# Design review: a nanobody against phosphohistidine phosphatase

The target is phosphohistidine phosphatase from Gammaproteobacteria.

Target sequence: MLTQPGNRRKLLLIRHAKSSWKFPQLHDHDRPLNRRGERDSLTMARHLAEQDEALDVIFSSTAIRALDFAQLLSEFSGVSLVPDLSFYTFDADELLELLRNLPDSALRVAIVGHNPAITRVVNQLTRAALTNVPTAGIVAIDCMMESWGEIGESAENSQMAWYYTPKILRHAR

Starting nanobody, numbered sequentially rather than by an antibody scheme: QVQLQESGGGLVQPGGSLRLSCAASGSTSGIRSMGWYRQPPGKQREWVATITNRGITFYADSVKGRFAISRDNAKNTVYLQMNDLKPEDTAVYYCNANRRFSSSWGQGTQVTVSS

Predicted complex (target, then binder):
Amino acid sequence: MLTQPGNRRKLLLIRHAKSSWKFPQLHDHDRPLNRRGERDSLTMARHLAEQDEALDVIFSSTAIRALDFAQLLSEFSGVSLVPDLSFYTFDADELLELLRNLPDSALRVAIVGHNPAITRVVNQLTRAALTNVPTAGIVAIDCMMESWGEIGESAENSQMAWYYTPKILRHAR
Amino acid sequence: QVQLQESGGGLVQPGGSLRLSCAASGSTSGIRSMGWYRQPPGKQREWVATITNRGITFYADSVKGRFAISRDNAKNTVYLQMNDLKPEDTAVYYCNANRRFSSSWGQGTQVTVSS
Repeated sequence: MLTQPGNRRKLLLIRHAKSSWKFPQLHDHDRPLNRRGERDSLTMARHLAEQDEALDVIFSSTAIRALDFAQLLSEFSGVSLVPDLSFYTFDADELLELLRNLPDSALRVAIVGHNPAITRVVNQLTRAALTNVPTAGIVAIDCMMESWGEIGESAENSQMAWYYTPKILRHAR
Repeated sequence: QVQLQESGGGLVQPGGSLRLSCAASGSTSGIRSMGWYRQPPGKQREWVATITNRGITFYADSVKGRFAISRDNAKNTVYLQMNDLKPEDTAVYYCNANRRFSSSWGQGTQVTVSS
């Protein structure tokens, strides 16, 4: 029903899907998904849409392996996709700063990005001890904060809500 | 089944302005976002601007400060005001609307910026 817009936020941190190394002439930014990555992208896009998290926006790294996955997430969920080169980063501190600068009017936000930044930020925000968020993994984090600018200042106002990977979904049958 | 009809394209001189419209009809109650894409000659379609169902707007870097997206919810119509047009803005502009499990596209409207 009525949530206080400044008090409850949701952040989905998503690692890009599996990419191909068969094209060594391509710059890293331009490496495409491999067949497993394409399959996992469909699986996880369907799953996210079924969860119906009511996301306001999906931001994505412009790297092809991230953007192609994010496109499916957007198409299946009906949620707007915003490609942004700034999310093509592997550094956790850079990712945290980008999160702090998210528009405060967007309460429920997904980010498609890269390791190790994704994994390290998940662990910092939730005190999880994940070794690795696998490709196409999705971590949902409940954030009790009035502004994205507060993110990362205290681990006590954010906690993991759920975590799904292609492997988890295959074994949940 | 959402049908989208774009209008407002045309020929304009550099520095000029155009306003594109996209009227949505059919099963419009579930639309979660609408936006504009463009396909320049010989290039792939690229994202231009988006407006969410909560009215939040986003723009590609190449058009920030020159283009403005807006929505009239009563008419299920989205607008793209394009100012300070440049030759590189020449493209077919497509309206897009997304619902859960469904994506709809218009037929496109040609914008040509030429002296």

However plausible, the structures and binding effects described here are computed predictions, not measurements.

## Around the target's G78–S80 loop

Round 1 combines the binder edits T52V in CDR2 and R99Y in CDR3. T52 only grazes target D56 and S80, and R99 only grazes target E75 and G78. Should both edits be made, recognition of the target is predicted to deteriorate sharply. The variant has no reliable bound model. The faint original contacts do not explain so large a loss, and neither edit can be singled out.

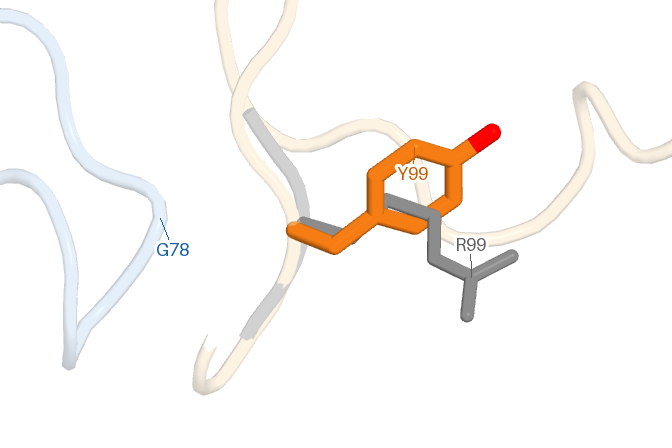
R99Y beside target G78, with the old side chain gray, the new one orange and the target blue. Each close-up shows one of several predicted models, with close polar atoms joined by dashes; the description keeps to bonds found in a majority of the models.

Round 2 pairs T50Y in CDR2 with N98S in CDR3. T50 rests against target S80, and N98 against target G78. The pair is highly unfavorable for predicted binding, and the nanobody cannot be placed with confidence. Tyrosine may crowd the loop, or serine may fall short of it.

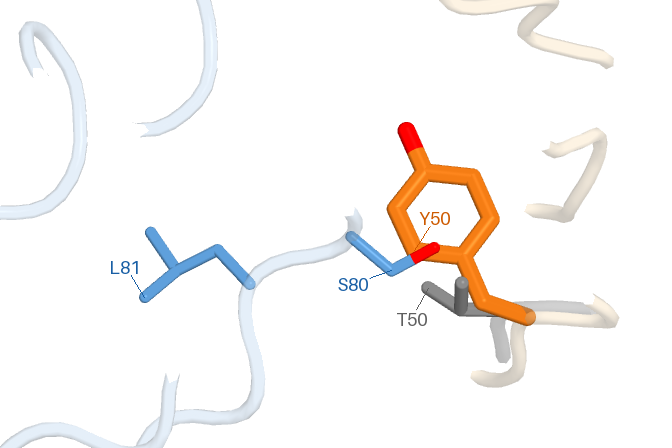
T50Y with target S80 and L81.

## Target D52 and the neighboring helices

Round 3 makes R32Q in CDR1. R32 forms a salt bridge with target D52, hydrogen-bonds to the backbone of target S77 and lies against target G78. The edit is evaluated for its effect on binding, and the computed call is strongly unfavorable. No dependable complex emerges. Glutamine can donate hydrogen bonds, but probably lacks the charge and reach needed here.

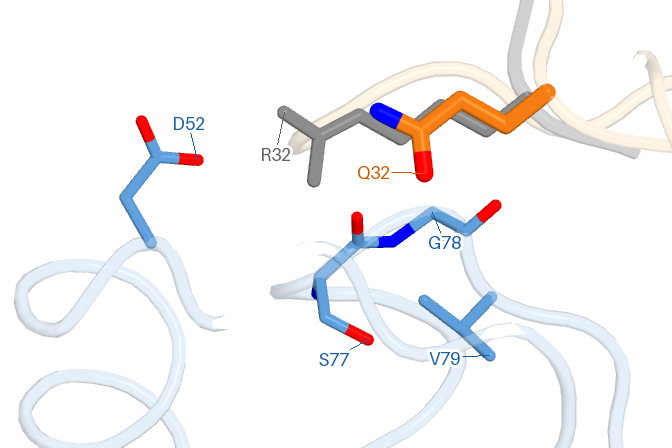
R32Q with target D52, S77, G78 and V79.

Round 4 makes F101I in CDR3. F101 sits against target A49 and F76, with a main-chain hydrogen bond to the latter. The prediction for F101I lists its effect on binding as very unfavorable. Its binding position is unresolved. A shorter, branched side chain may be unable to cover these helices as a flat ring does.

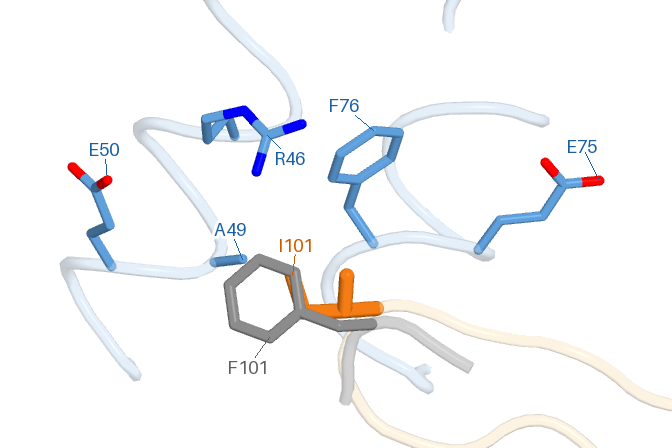
F101I with target R46, A49, E50, E75 and F76.

## The CDR2 edge and the contacts at target G78

Round 5 makes N53S at a CDR2 residue with no persistent target contact. There is reason to expect that this edit makes binding weaker. Serine also stays clear of the target, while binder S33 loses its hydrogen bond to the target G78 backbone. An indirect effect on loop shape is possible, but the local contacts offer no explanation.

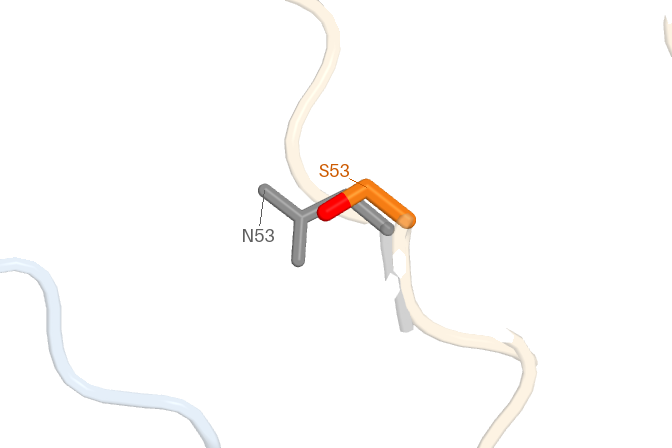
N53S, with no target residue near enough to draw.

Round 6 makes N98H, replacing the asparagine that leans on target G78. Compared with the parent sequence, N98H is predicted to reduce affinity. Its contacts cannot be assigned reliably. A rigid, polar ring may fit poorly against the backbone that glycine leaves exposed.

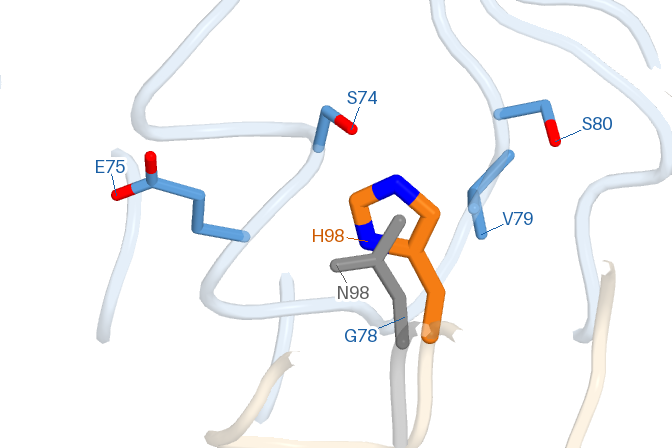
N98H with target S74, E75, G78, V79 and S80.

Round 7 makes S33T in CDR1. S33 nestles against target S80 and hydrogen-bonds to both that residue and the target G78 backbone. Should S33T be made, recognition is expected to deteriorate greatly. No convincing bound arrangement is found. Threonine keeps the hydroxyl, so its extra methyl group probably crowds the site or turns the hydroxyl away.

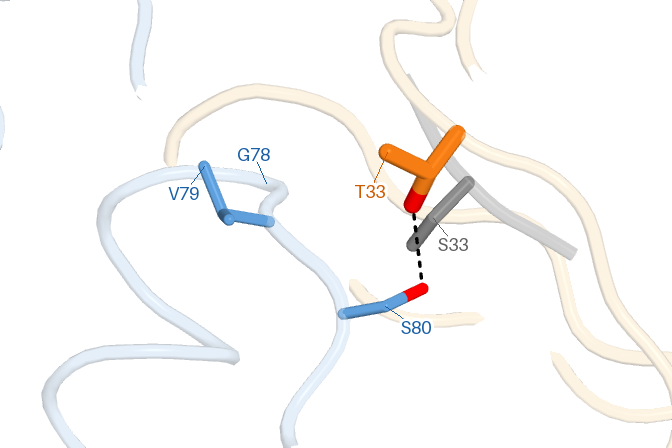
S33T with target G78, V79 and S80.

Round 8 makes N98M, again changing the asparagine against target G78. The edit is favorable for predicted binding, and this variant replaces the starting design as the parent sequence. Methionine keeps the G78 contact, although binder S33 loses its hydrogen bond to that residue and binder I56 loses contact with target A106. These contacts do not explain the gain. A flexible, nonpolar chain may settle against the loop better than asparagine or histidine.

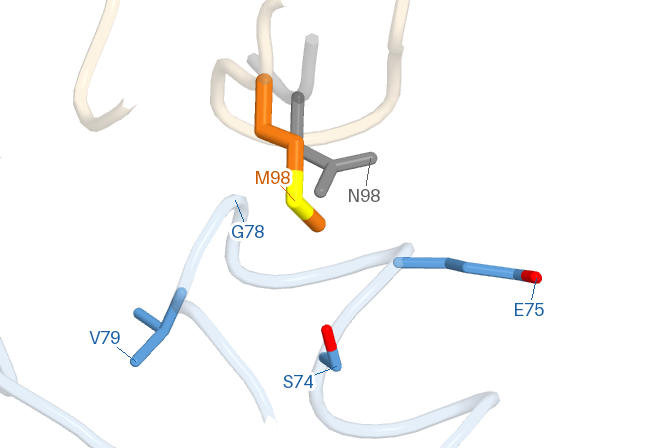
N98M with target S74, E75, G78 and V79.

## Target D56 and S80

Round 9 makes I56V in CDR2, where the isoleucine now rests on target D56. The computed call on its binding is unfavorable. Valine touches target S105 and A106 instead, which suggests that it is too short to cover those residues and D56 together.

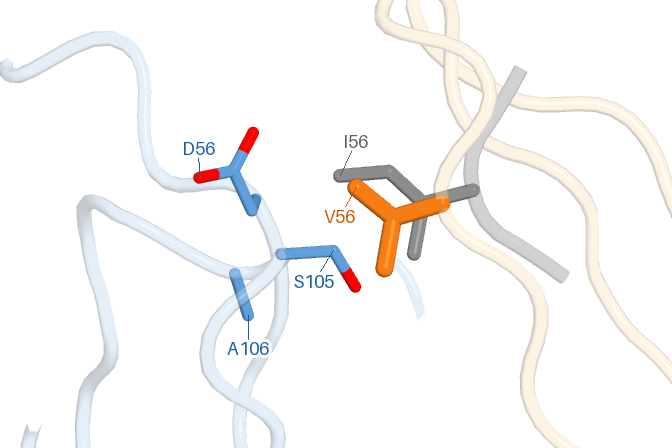
I56V with target D56, S105 and A106.

Round 10 makes S33G, replacing a serine that still hydrogen-bonds to target S80. The prediction lists its effect on binding as unfavorable. Glycine makes no lasting contact, and the missing hydroxyl is a likely cause. Taken with S33T, this points to a site suited to a hydrogen-bonding group with very little bulk.

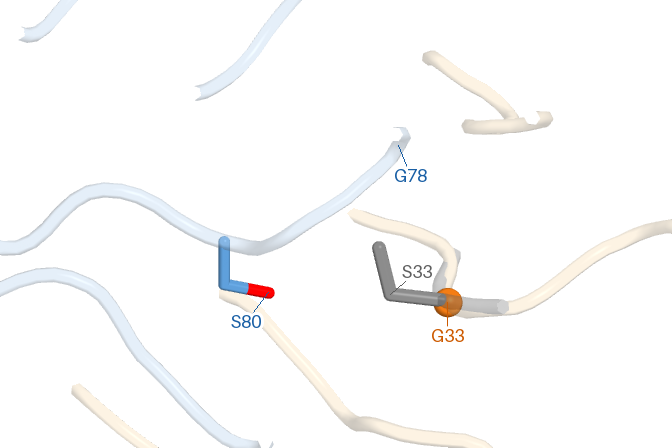
S33G with target G78 and S80.

Round 11 makes T50N, at the threonine lying against target S80. There is reason to expect that T50N makes binding stronger, and it joins N98M in the parent sequence. Asparagine keeps the packing and adds a hydrogen bond to S80, probably because its amide reaches farther than threonine's hydroxyl.

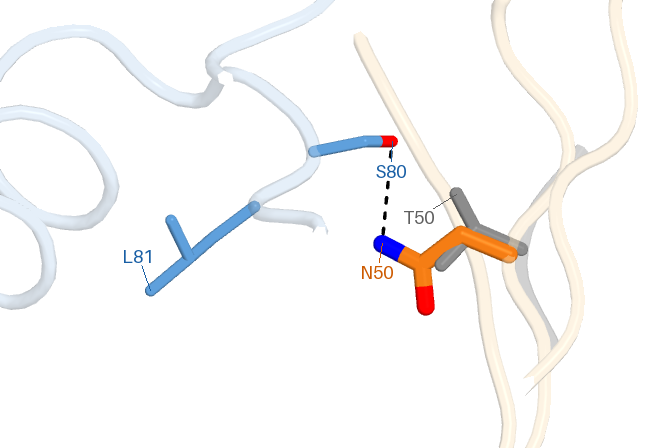
T50N with target S80 and L81.

## The salt bridges to target D52

Round 12 makes R100F in CDR3. R100 forms a salt bridge with target D52, presses against target D52 and S77, and hydrogen-bonds to the target A49 backbone. Compared with the parent sequence, R100F is predicted to reduce affinity severely. The variant has no trustworthy placement. Phenylalanine supplies neither a charge nor a side-chain hydrogen bond, which likely accounts for the loss.

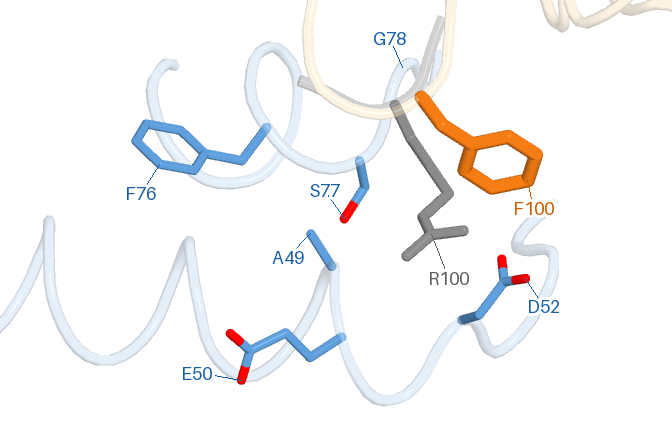
R100F, overlaid on the parent's pose, with target A49, E50, D52, F76, S77 and G78.

Round 13 combines R32K and M98H. R32 still engages target D52 and the target S77 backbone, and both binder residues touch target G78. Should these edits be made, modelled recognition will deteriorate sharply. The bound geometry is uncertain. Lysine keeps the charge but lacks arginine's broad hydrogen-bonding group, while histidine already fares poorly in round 6, so either or both could be responsible.

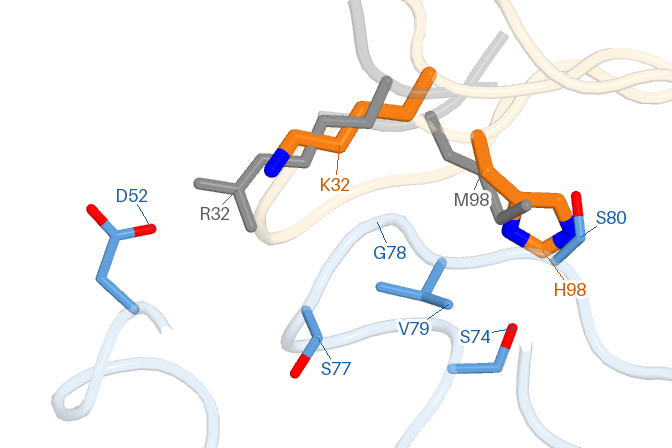
R32K and M98H with target D52, S74, S77, G78, V79 and S80.

## The helical patch and the interface margins

Round 14 combines I56L and F101W. I56 contacts target D56, while F101 lies on target A49 and F76 and bonds to the F76 backbone. The pair is favorable for predicted binding, and both edits enter the parent sequence. Leucine spans target D56, S105 and A106. Tryptophan keeps phenylalanine's contacts and extends to target R46 and E50. Broader packing plausibly helps at both sites, but the credit cannot be divided.

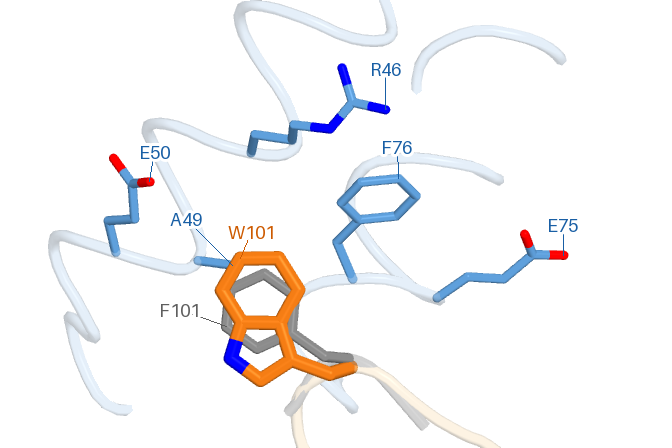
F101W with target R46, A49, E50, E75 and F76.

Round 15 makes W101K, replacing the ring that covers target R46, A49, E50 and F76. Evaluated for its effect on binding, the edit draws a strongly unfavorable prediction. Lysine still touches target F76 and makes main-chain hydrogen bonds with target E75 and F76, but loses the other helix. Binder R100 also stops packing against target D52. As with isoleucine, the likely deficit is a broad aromatic surface.

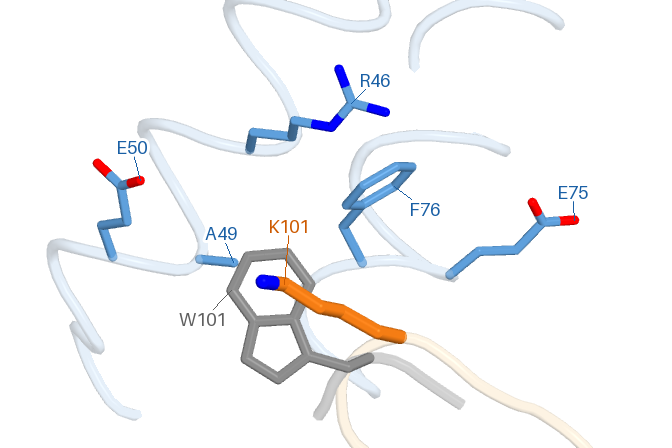
W101K with target R46, A49, E50, E75 and F76.

Round 16 combines R99K and S103Q in CDR3. R99 skims target E75, S77 and G78, and S103 has no consistent contact. The prediction lists the pair's effect on binding as unfavorable, so neither is kept. Lysine skims the same residues, and glutamine just reaches target E75. Such marginal changes leave the loss unexplained.

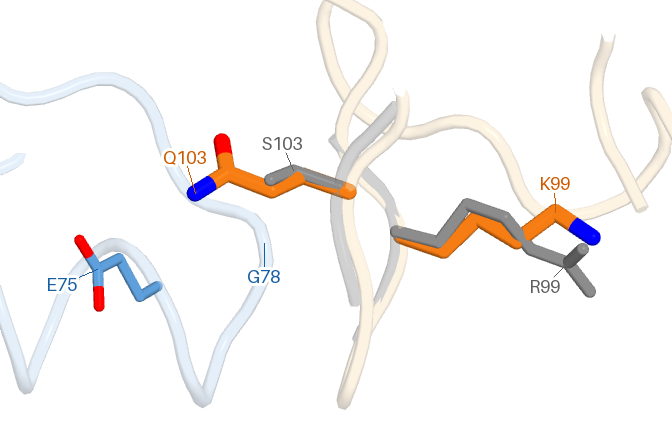
R99K and S103Q with target E75 and G78.

## The whole interface

The best design comes from round 14 and carries T50N, I56L, N98M and F101W. It is predicted to bind far better than the starting nanobody, and its interface is modelled with confidence.

Final sequence: QVQLQESGGGLVQPGGSLRLSCAASGSTSGIRSMGWYRQPPGKQREWVANITNRGLTFYADSVKGRFAISRDNAKNTVYLQMNDLKPEDTAVYYCNAMRRWSSSWGQGTQVTVSS

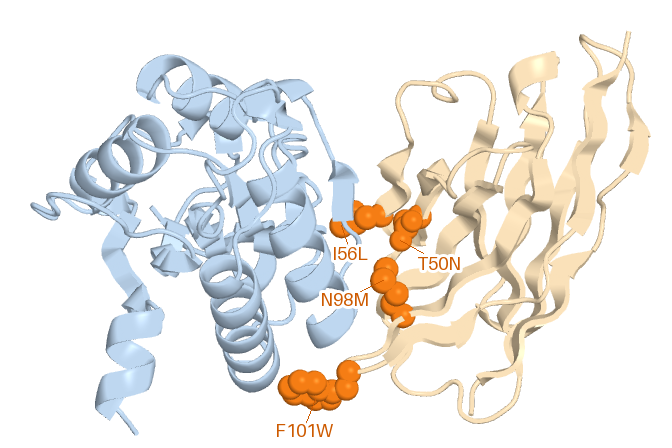
The final complex, with the target pale blue, the binder pale orange and side chains that differ from the start as orange spheres.

The predictions favor arginines at binder positions 32 and 100, both paired with target D52, and a broad aromatic residue at 101 across the helices. Along the target's G78–S80 loop, they favor serine at 33 and asparagine at 50 for hydrogen bonding, and flexible, nonpolar methionine at 98. Leucine at 56 covers target D56, S105 and A106, though its benefit is seen only together with W101.

Other binder contacts persist without being tested by an edit: R54 forms a salt bridge with target D56, W47 lies on target V82 and P83, and F58 covers target V57, F59 and V82.

The predictions argue against removing the charge at binder position 32 or 100, giving up the ring at 101, enlarging or removing the side chain at 33, shortening 56, or placing histidine at 98. They also counsel care where direct contact is absent, since even N53S is expected to weaken binding.